# Fitting a nanobody to a patch of charge and grease

Glutamate and lysine carry charges that prefer water, but they carry them on hydrocarbon stems. Where such residues lie among leucines and isoleucines, a binder must cover the greasy surface without stranding the charges. This site on an archaeal TIGR00725 family protein posed that problem for a 121-residue nanobody.

Target sequence: MHAINIGIIGGSHTDDYYCSIAYKVGELLAKKNIVVICGGKEGIMECVSKGVSDNNGIVIGILPGNDKTEGNRYLTIAMPTGIGYMRNFLIVRASDALIAIEGFSGTTSEAAFAISEGKTVVSIGDLDIKRKETDGKLIRASDPEEAVEIAISEATKHAHNKIDKSL

Starting nanobody: QVQLQESGGGLVQAGGSLRLSCTYSGQTSNIFKFGWFRQAPGKERETVATIYLATERIQYADAVKGRFTISRDNAKDTVYLEMNSLKPEDTAVYYCASRRITSGGDLVDNWGQGTQVTVSS

In silico complex, binder last:
Amino acid sequence: MHAINIGIIGGSHTDDYYCSIAYKVGELLAKKNIVVICGGKEGIMECVSKGVSDNNGIVIGILPGNDKTEGNRYLTIAMPTGIGYMRNFLIVRASDALIAIEGFSGTTSEAAFAISEGKTVVSIGDLDIKRKETDGKLIRASDPEEAVEIAISEATKHAHNKIDKSL
Amino acid sequence: QVQLQESGGGLVQAGGSLRLSCTYSGQTSNIFKFGWFRQAPGKERETVATIYLATERIQYADAVKGRFTISRDNAKDTVYLEMNSLKPEDTAVYYCASRRITSGGDLVDNWGQGTQVTVSS
């Protein structure tokens, strides 16, 4: 079985409150040996990356530009793509489940894409997306511990279902 | 729909021990955490212990740290609260609760009926 990957989506600007939430999410994921996928830049992405790095975890930044030095200083791996905003879909595709922390239209588009592909998005914030019955779930969690618990549980279920469907 | 049933309460002397059990049934596959709560007469219900299933994270109220242990036996569909070094202030009705994810993505709590624990001096 491949490693479980959890994507973190959130804005490039944040406050101390959401940064502390993102840091704790990163810490908890690292302690469970989850590979963290993010956009690798500032704000929520940097706060999560620091939480992962401080706890000896693996965080991969999928960067929009051509130069790996554009990534925040806490990334384990900085992966430049050169495809700009479209790299957001690579974050979703690399993830077994996602946690959305705060965020606005960009975070909403990533979450909607993930949900349309049958993946669970756990939100700490007020994200709202209209869903079909056959889509992935949007689950609102109240704190980092709950969000990480749900995301790991859902990511594990998704990985097992993927094995059953691979011909 | 999840059903929870507590057992193992009773009267015990201060310094004694009790083990509470919470048997769960029904639509249990989407449960992601269990908790033990207690309510003494005239007081609000308070969290005693929480167990998260996927991360295996456990949290305790400060008043019970080192004395109480939460555990789960998934083969028996049972969550336990082992209570040691009991004090009169531990006297309360103890509740088991679960939290699960619905197919619509909502979080739902289910509660047991409670079991009385009385600690005499």

All structures here were predicted, and every verdict on binding was computed from them rather than measured. Numbering runs sequentially along each chain, not by an antibody scheme.

In the starting model, the binder's CDR2 loop hydrogen-bonded to E149 on a target helix, while K33 in CDR1 and R99 in CDR3 formed salt bridges with target E146. CDR3 also reached a neighbouring target strand at I139.

## The acidic helix and its neighbouring strand

The first trial combined Y52->F and L53->A in CDR2 with R99->D in CDR3. Set against the starting design, its predicted binding was far inferior. Binder Y52 had rested against target E145 and E149, and L53 had bonded to E149 through backbone, but the variant could not be placed reliably. Turning R99 into an acid beside target E146 plausibly replaced attraction with repulsion, though no mutation was tested alone.

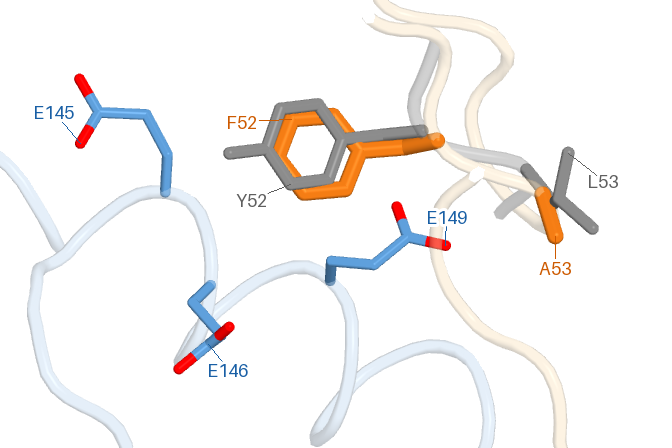
Y52->F and L53->A overlaid on the earlier pose, with old side chains gray, new ones orange, and target E145, E146 and E149 blue. Throughout, dashed lines are the polar contacts of just the one model drawn; a bond that most other predictions lack is treated as absent in the text.

Relative to the starting design, A54->K in CDR2 with I101->K and L107->S in CDR3 made the modelled interaction much weaker. Binder A54 had touched target I152 and S153, while I101 and L107 had covered target I139 and I150. No convincing complex emerged, perhaps because charged and polar groups make poor partners for those isoleucines.

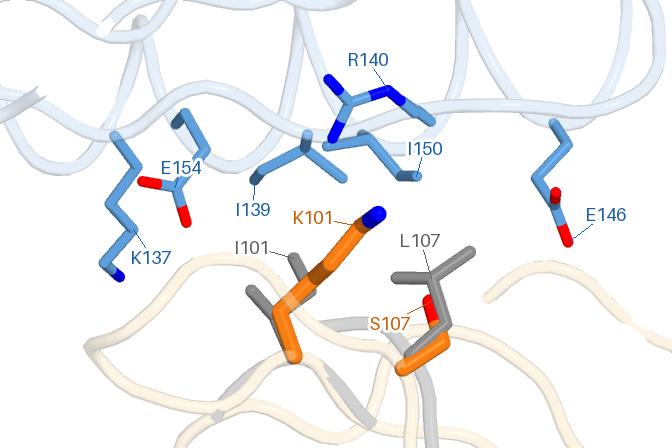
I101->K and L107->S overlaid on the earlier pose, near target I139 and I150.

For G105->V, alone in CDR3, the result was a large loss in predicted binding. The glycine had only grazed the target. Valine settled against target K137, L138 and I139, but binder G104 lost its backbone hydrogen bond to target R131, and binder L107 left I139. A branched residue may have distorted the loop at its neighbours' expense.

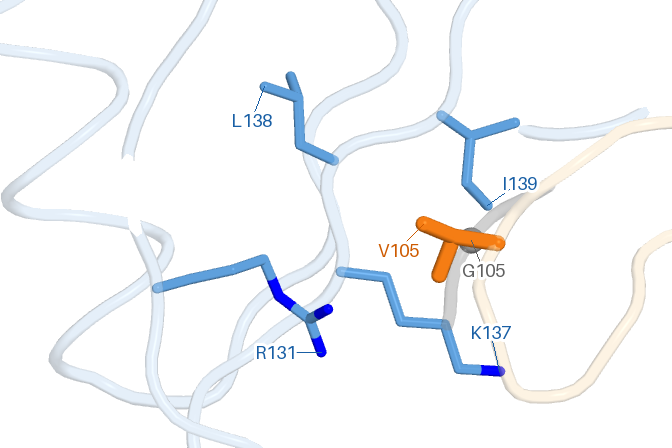
G105->V beside target R131, K137, L138 and I139.

Carrying L107->I in CDR3, the nanobody was predicted to bind better, and this became the working design. Isoleucine, which branches closer to the backbone, kept target I139 but let go of I150. Binder Y52 gained contact with target E146, while binder K33 lost its salt bridge there. These contacts do not readily explain the gain.

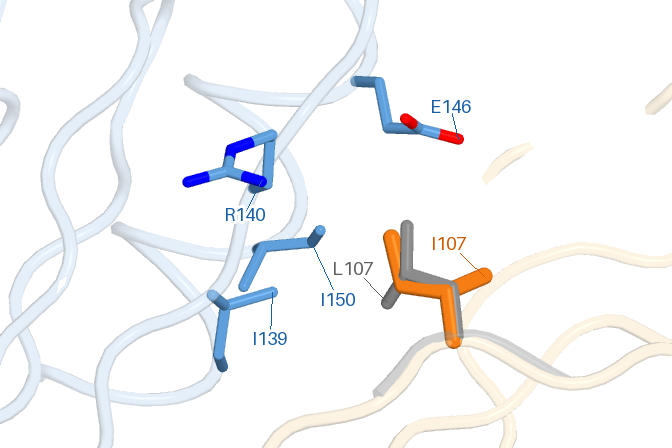
L107->I beside target I139, R140, E146 and I150.

With F32->W in CDR1, L53->N in CDR2 and T102->W in CDR3, the nanobody was expected to bind far less avidly than the working design. Binder F32 had lain across target E146, E149 and I150, whereas T102 had merely brushed target K137. The variant found no dependable placement. Tryptophan may have crowded the helix, but its effect cannot be separated from the others.

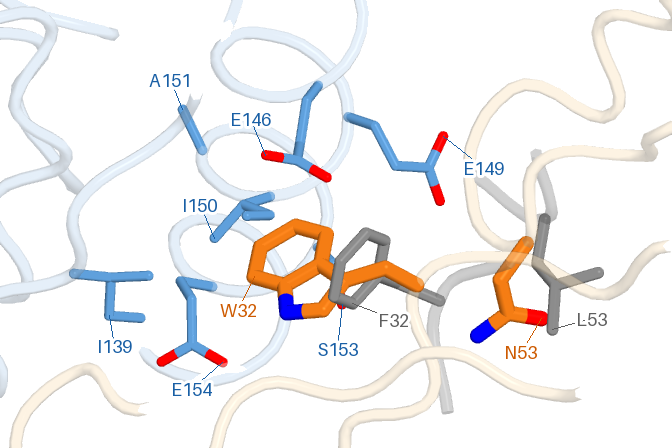
F32->W and L53->N overlaid on the earlier pose, near target E146, E149 and I150.

Next came S29->Q in CDR1, Y52->W in CDR2 and S103->D in CDR3. Against the working design, computed binding proved far inferior. Binder positions 29 and 103 stayed at the fringe, while W52 retained only target E149 from the tyrosine's contacts with E145, E146 and E149. That suggests the larger ring fitted poorly, without clearing the other mutations.

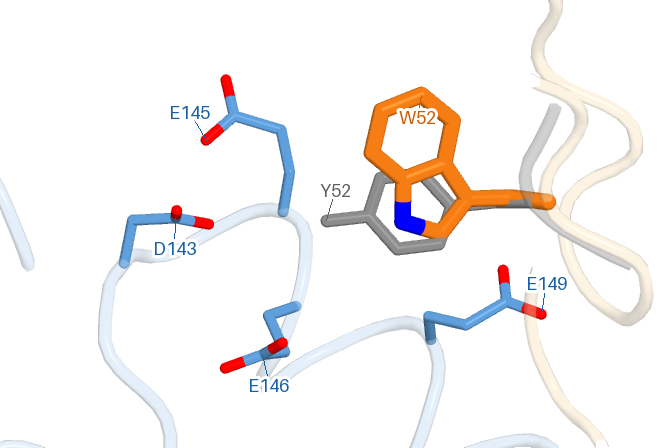
Y52->W beside target D143, E145, E146 and E149.

## The flanks, from target L28 to K137

Relative to the working design, R57->L in CDR2 with S103->R and I107->L in CDR3 made the predicted interaction stronger, and all three were carried forward. Binder R57 had by then been touching target L28 and forming a salt bridge with E145. Leucine gave up the charge pairing but still leaned on both residues. Binder R103 only skimmed target K137, and the restored L107 regained target I150.

Elsewhere, binder K33 recovered its salt bridge to target E146, and binder E56 formed one with target K32. Binder T55 traded a backbone hydrogen bond to K32 for contact with target V148. An earlier improvement had thus been reversed within a better combination, though no single mutation can claim the credit.

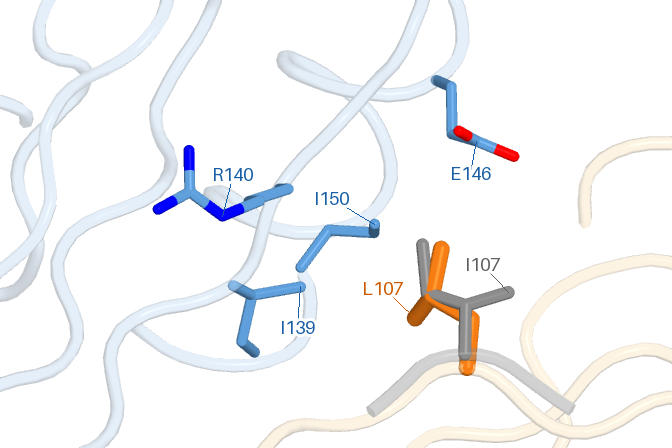
I107->L beside target I139, R140, E146 and I150.

For L57->E in CDR2 with R103->H and G105->K in CDR3, the result was a steep loss in modelled binding. Binder E57 kept target L28 but lost E145, as might happen when two acids repel. Neither new CDR3 residue made substantial contact, although losing glycine's flexibility could also have mattered.

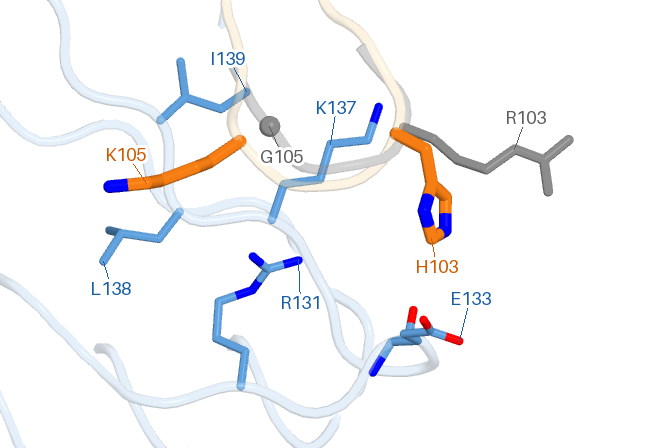
G105->K and R103->H near target R131, E133, K137 and I139.

## The helix face around target E149

Carrying F32->I in CDR1 with Y52->L and T55->Y in CDR2, the nanobody was predicted to bind far worse than the working design. All three original residues had touched target E149, with T55 hydrogen-bonding to it, and the variant had no trustworthy bound arrangement. Tyrosine holds its hydroxyl much farther out than threonine does, which offers one possible cause.

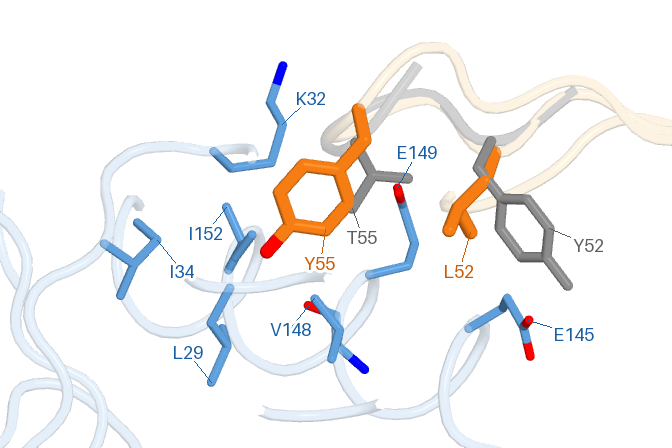
T55->Y and Y52->L overlaid on the earlier pose, near target K32, E145, V148 and E149.

With Y52->T alone, the nanobody was expected to bind much less avidly. The CDR2 ring had lain against target E145 and E149, and with threonine the model settled on no reliable complex. This short, branched, polar residue was apparently a poor substitute in that setting.

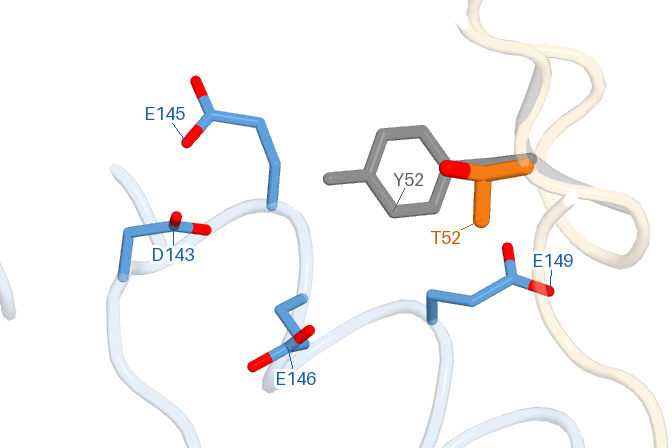
Y52->T overlaid on the earlier pose, near target E145, E146 and E149.

The variant with F32->Y in CDR1, A54->V in CDR2 and I101->V in CDR3 was indistinguishable from the working design in predicted binding, and was not kept. Binder Y32 added a hydrogen bond to target E146, and V54 added packing against target E149. However, V101 no longer reached target E154, and binder T55 and E56 lost their respective links to target V148 and K32. Gains and losses may have cancelled.

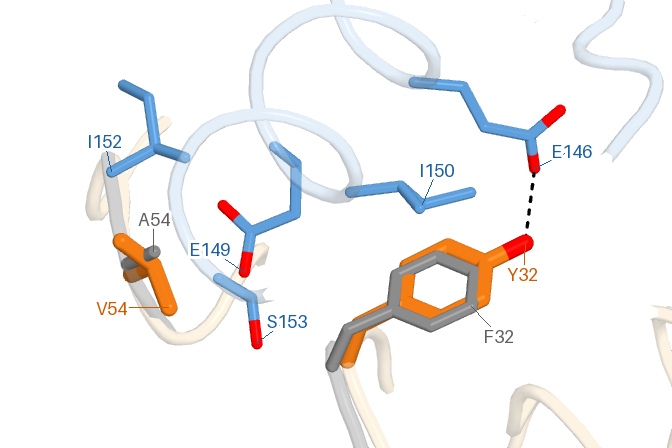
F32->Y and A54->V beside target E146, E149, I150 and I152.

Relative to the working design, F32->I in CDR1 with Y52->G and L57->G in CDR2 made the computed interaction neither stronger nor weaker, so nothing was adopted. Binder I32 held only target I150, both glycines scarcely reached the target, and binder A54 gained packing on target E149. The contacts do not explain why so much could be removed. Still, a ring at binder position 52 was evidently not required in every context.

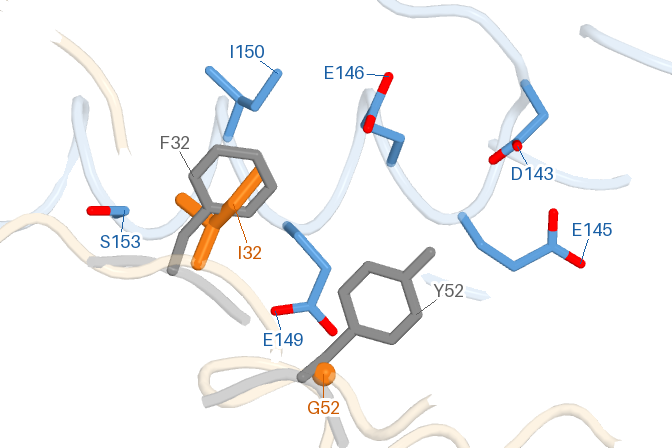
F32->I and Y52->G beside target E145, E146, E149 and I150.

## The helical surface at target L28, K32 and V148

For A54->V and L57->W in CDR2 with I101->V in CDR3, the result was a gain in predicted binding, giving a new working design. Binder W57 kept target L28 and E145 and extended onto K32 and V148. Binder V54 packed against target E149, I152 and S153, and V101 retained target I139 and I150. Binder T55 regained its backbone bond to target K32, though E56 lost its salt bridge and L107 lost target I150.

Both valines had appeared in an earlier, neutral trial, which points toward the tryptophan without isolating it. Its broad ring could cover hydrophobic residues and the stems of charged ones together.

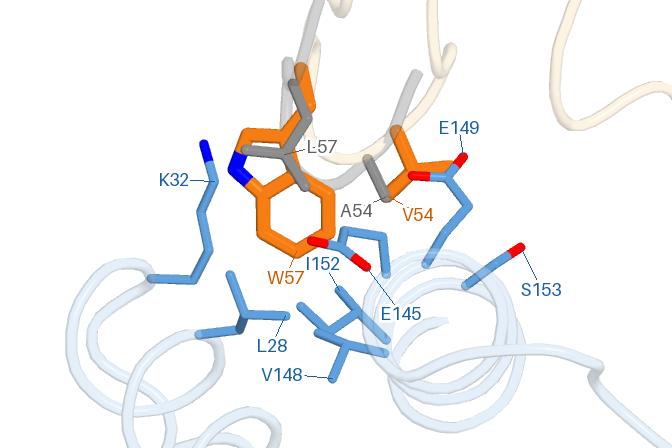
A54->V and L57->W beside target L28, K32, E145, V148, E149 and I152.

Carrying N30->D in CDR1, W57->K in CDR2 and R99->N in CDR3, the nanobody was predicted to bind far worse than the working design. Binder D30 gained a salt bridge with target K157, but target E146 lost both of its own, to binder K33 and R99. K57 hardly touched target E145 and abandoned the rest of the tryptophan's patch. One peripheral charge pair apparently could not repay those losses.

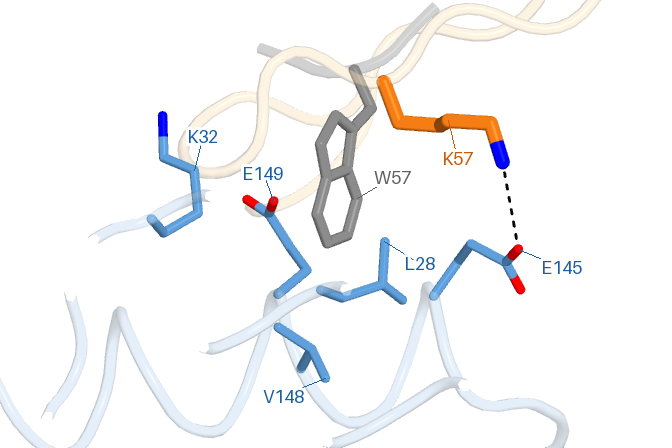
W57->K beside target L28, K32, E145 and V148.

With V54->A and W57->L in CDR2 and L107->P in CDR3, the nanobody was expected to bind less avidly, and the working design stayed. Binder A54 kept only its backbone bond to target E149, and L57 touched only target E145. P107 still met target I139, and binder G105 and D106 gained a backbone hydrogen bond and a salt bridge, respectively, with target R140, while G104 lost target R131. Thinner CDR2 packing, a rearranged CDR3 or both could account for the decline.

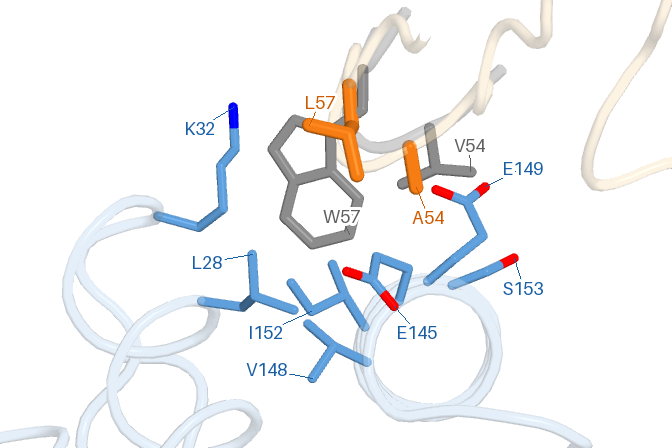
V54->A and W57->L beside target L28, K32, E145, E149 and I152.

## What this surface wants

The best design came from the thirteenth trial and was predicted to bind far better than the start. Its net mutations were A54->V, R57->W, I101->V and S103->R.

Final nanobody: QVQLQESGGGLVQAGGSLRLSCTYSGQTSNIFKFGWFRQAPGKERETVATIYLVTEWIQYADAVKGRFTISRDNAKDTVYLEMNSLKPEDTAVYYCASRRVTRGGDLVDNWGQGTQVTVSS

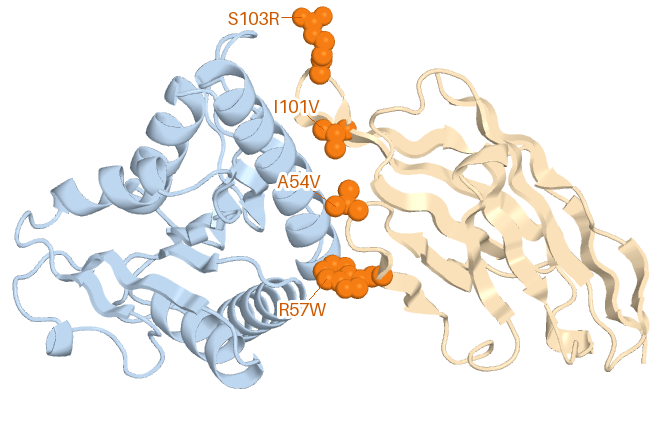
The final complex, with the target pale blue, the binder pale orange and side chains that differ from the start as orange spheres.

The predictions favored a binder that gave the target's central glutamates polar partners: positive K33 and R99 for target E146, and hydrogen bonds from binder residues 53 to 55, including a small hydroxyl-bearing threonine, for target E149. Binder R103 also paired with target E133 in the final model, though its contribution was never isolated.

Around these, they favored hydrophobic cover: a broad W57 over target L28 and V148, a compact V54 by target I152, and aliphatic residues at binder positions 101 and 107 over the target's I139 and I150 patch. Binder F32 and Y52 lined the helix, although one combination dispensed with both rings at no clear cost.

The clearest things to avoid were threonine at binder position 52 and valine in place of G105, each strongly disfavored alone. With less certainty, the combined mutations argued against acids facing target E145 or E146, and against charged or polar side chains on the hydrophobic patches.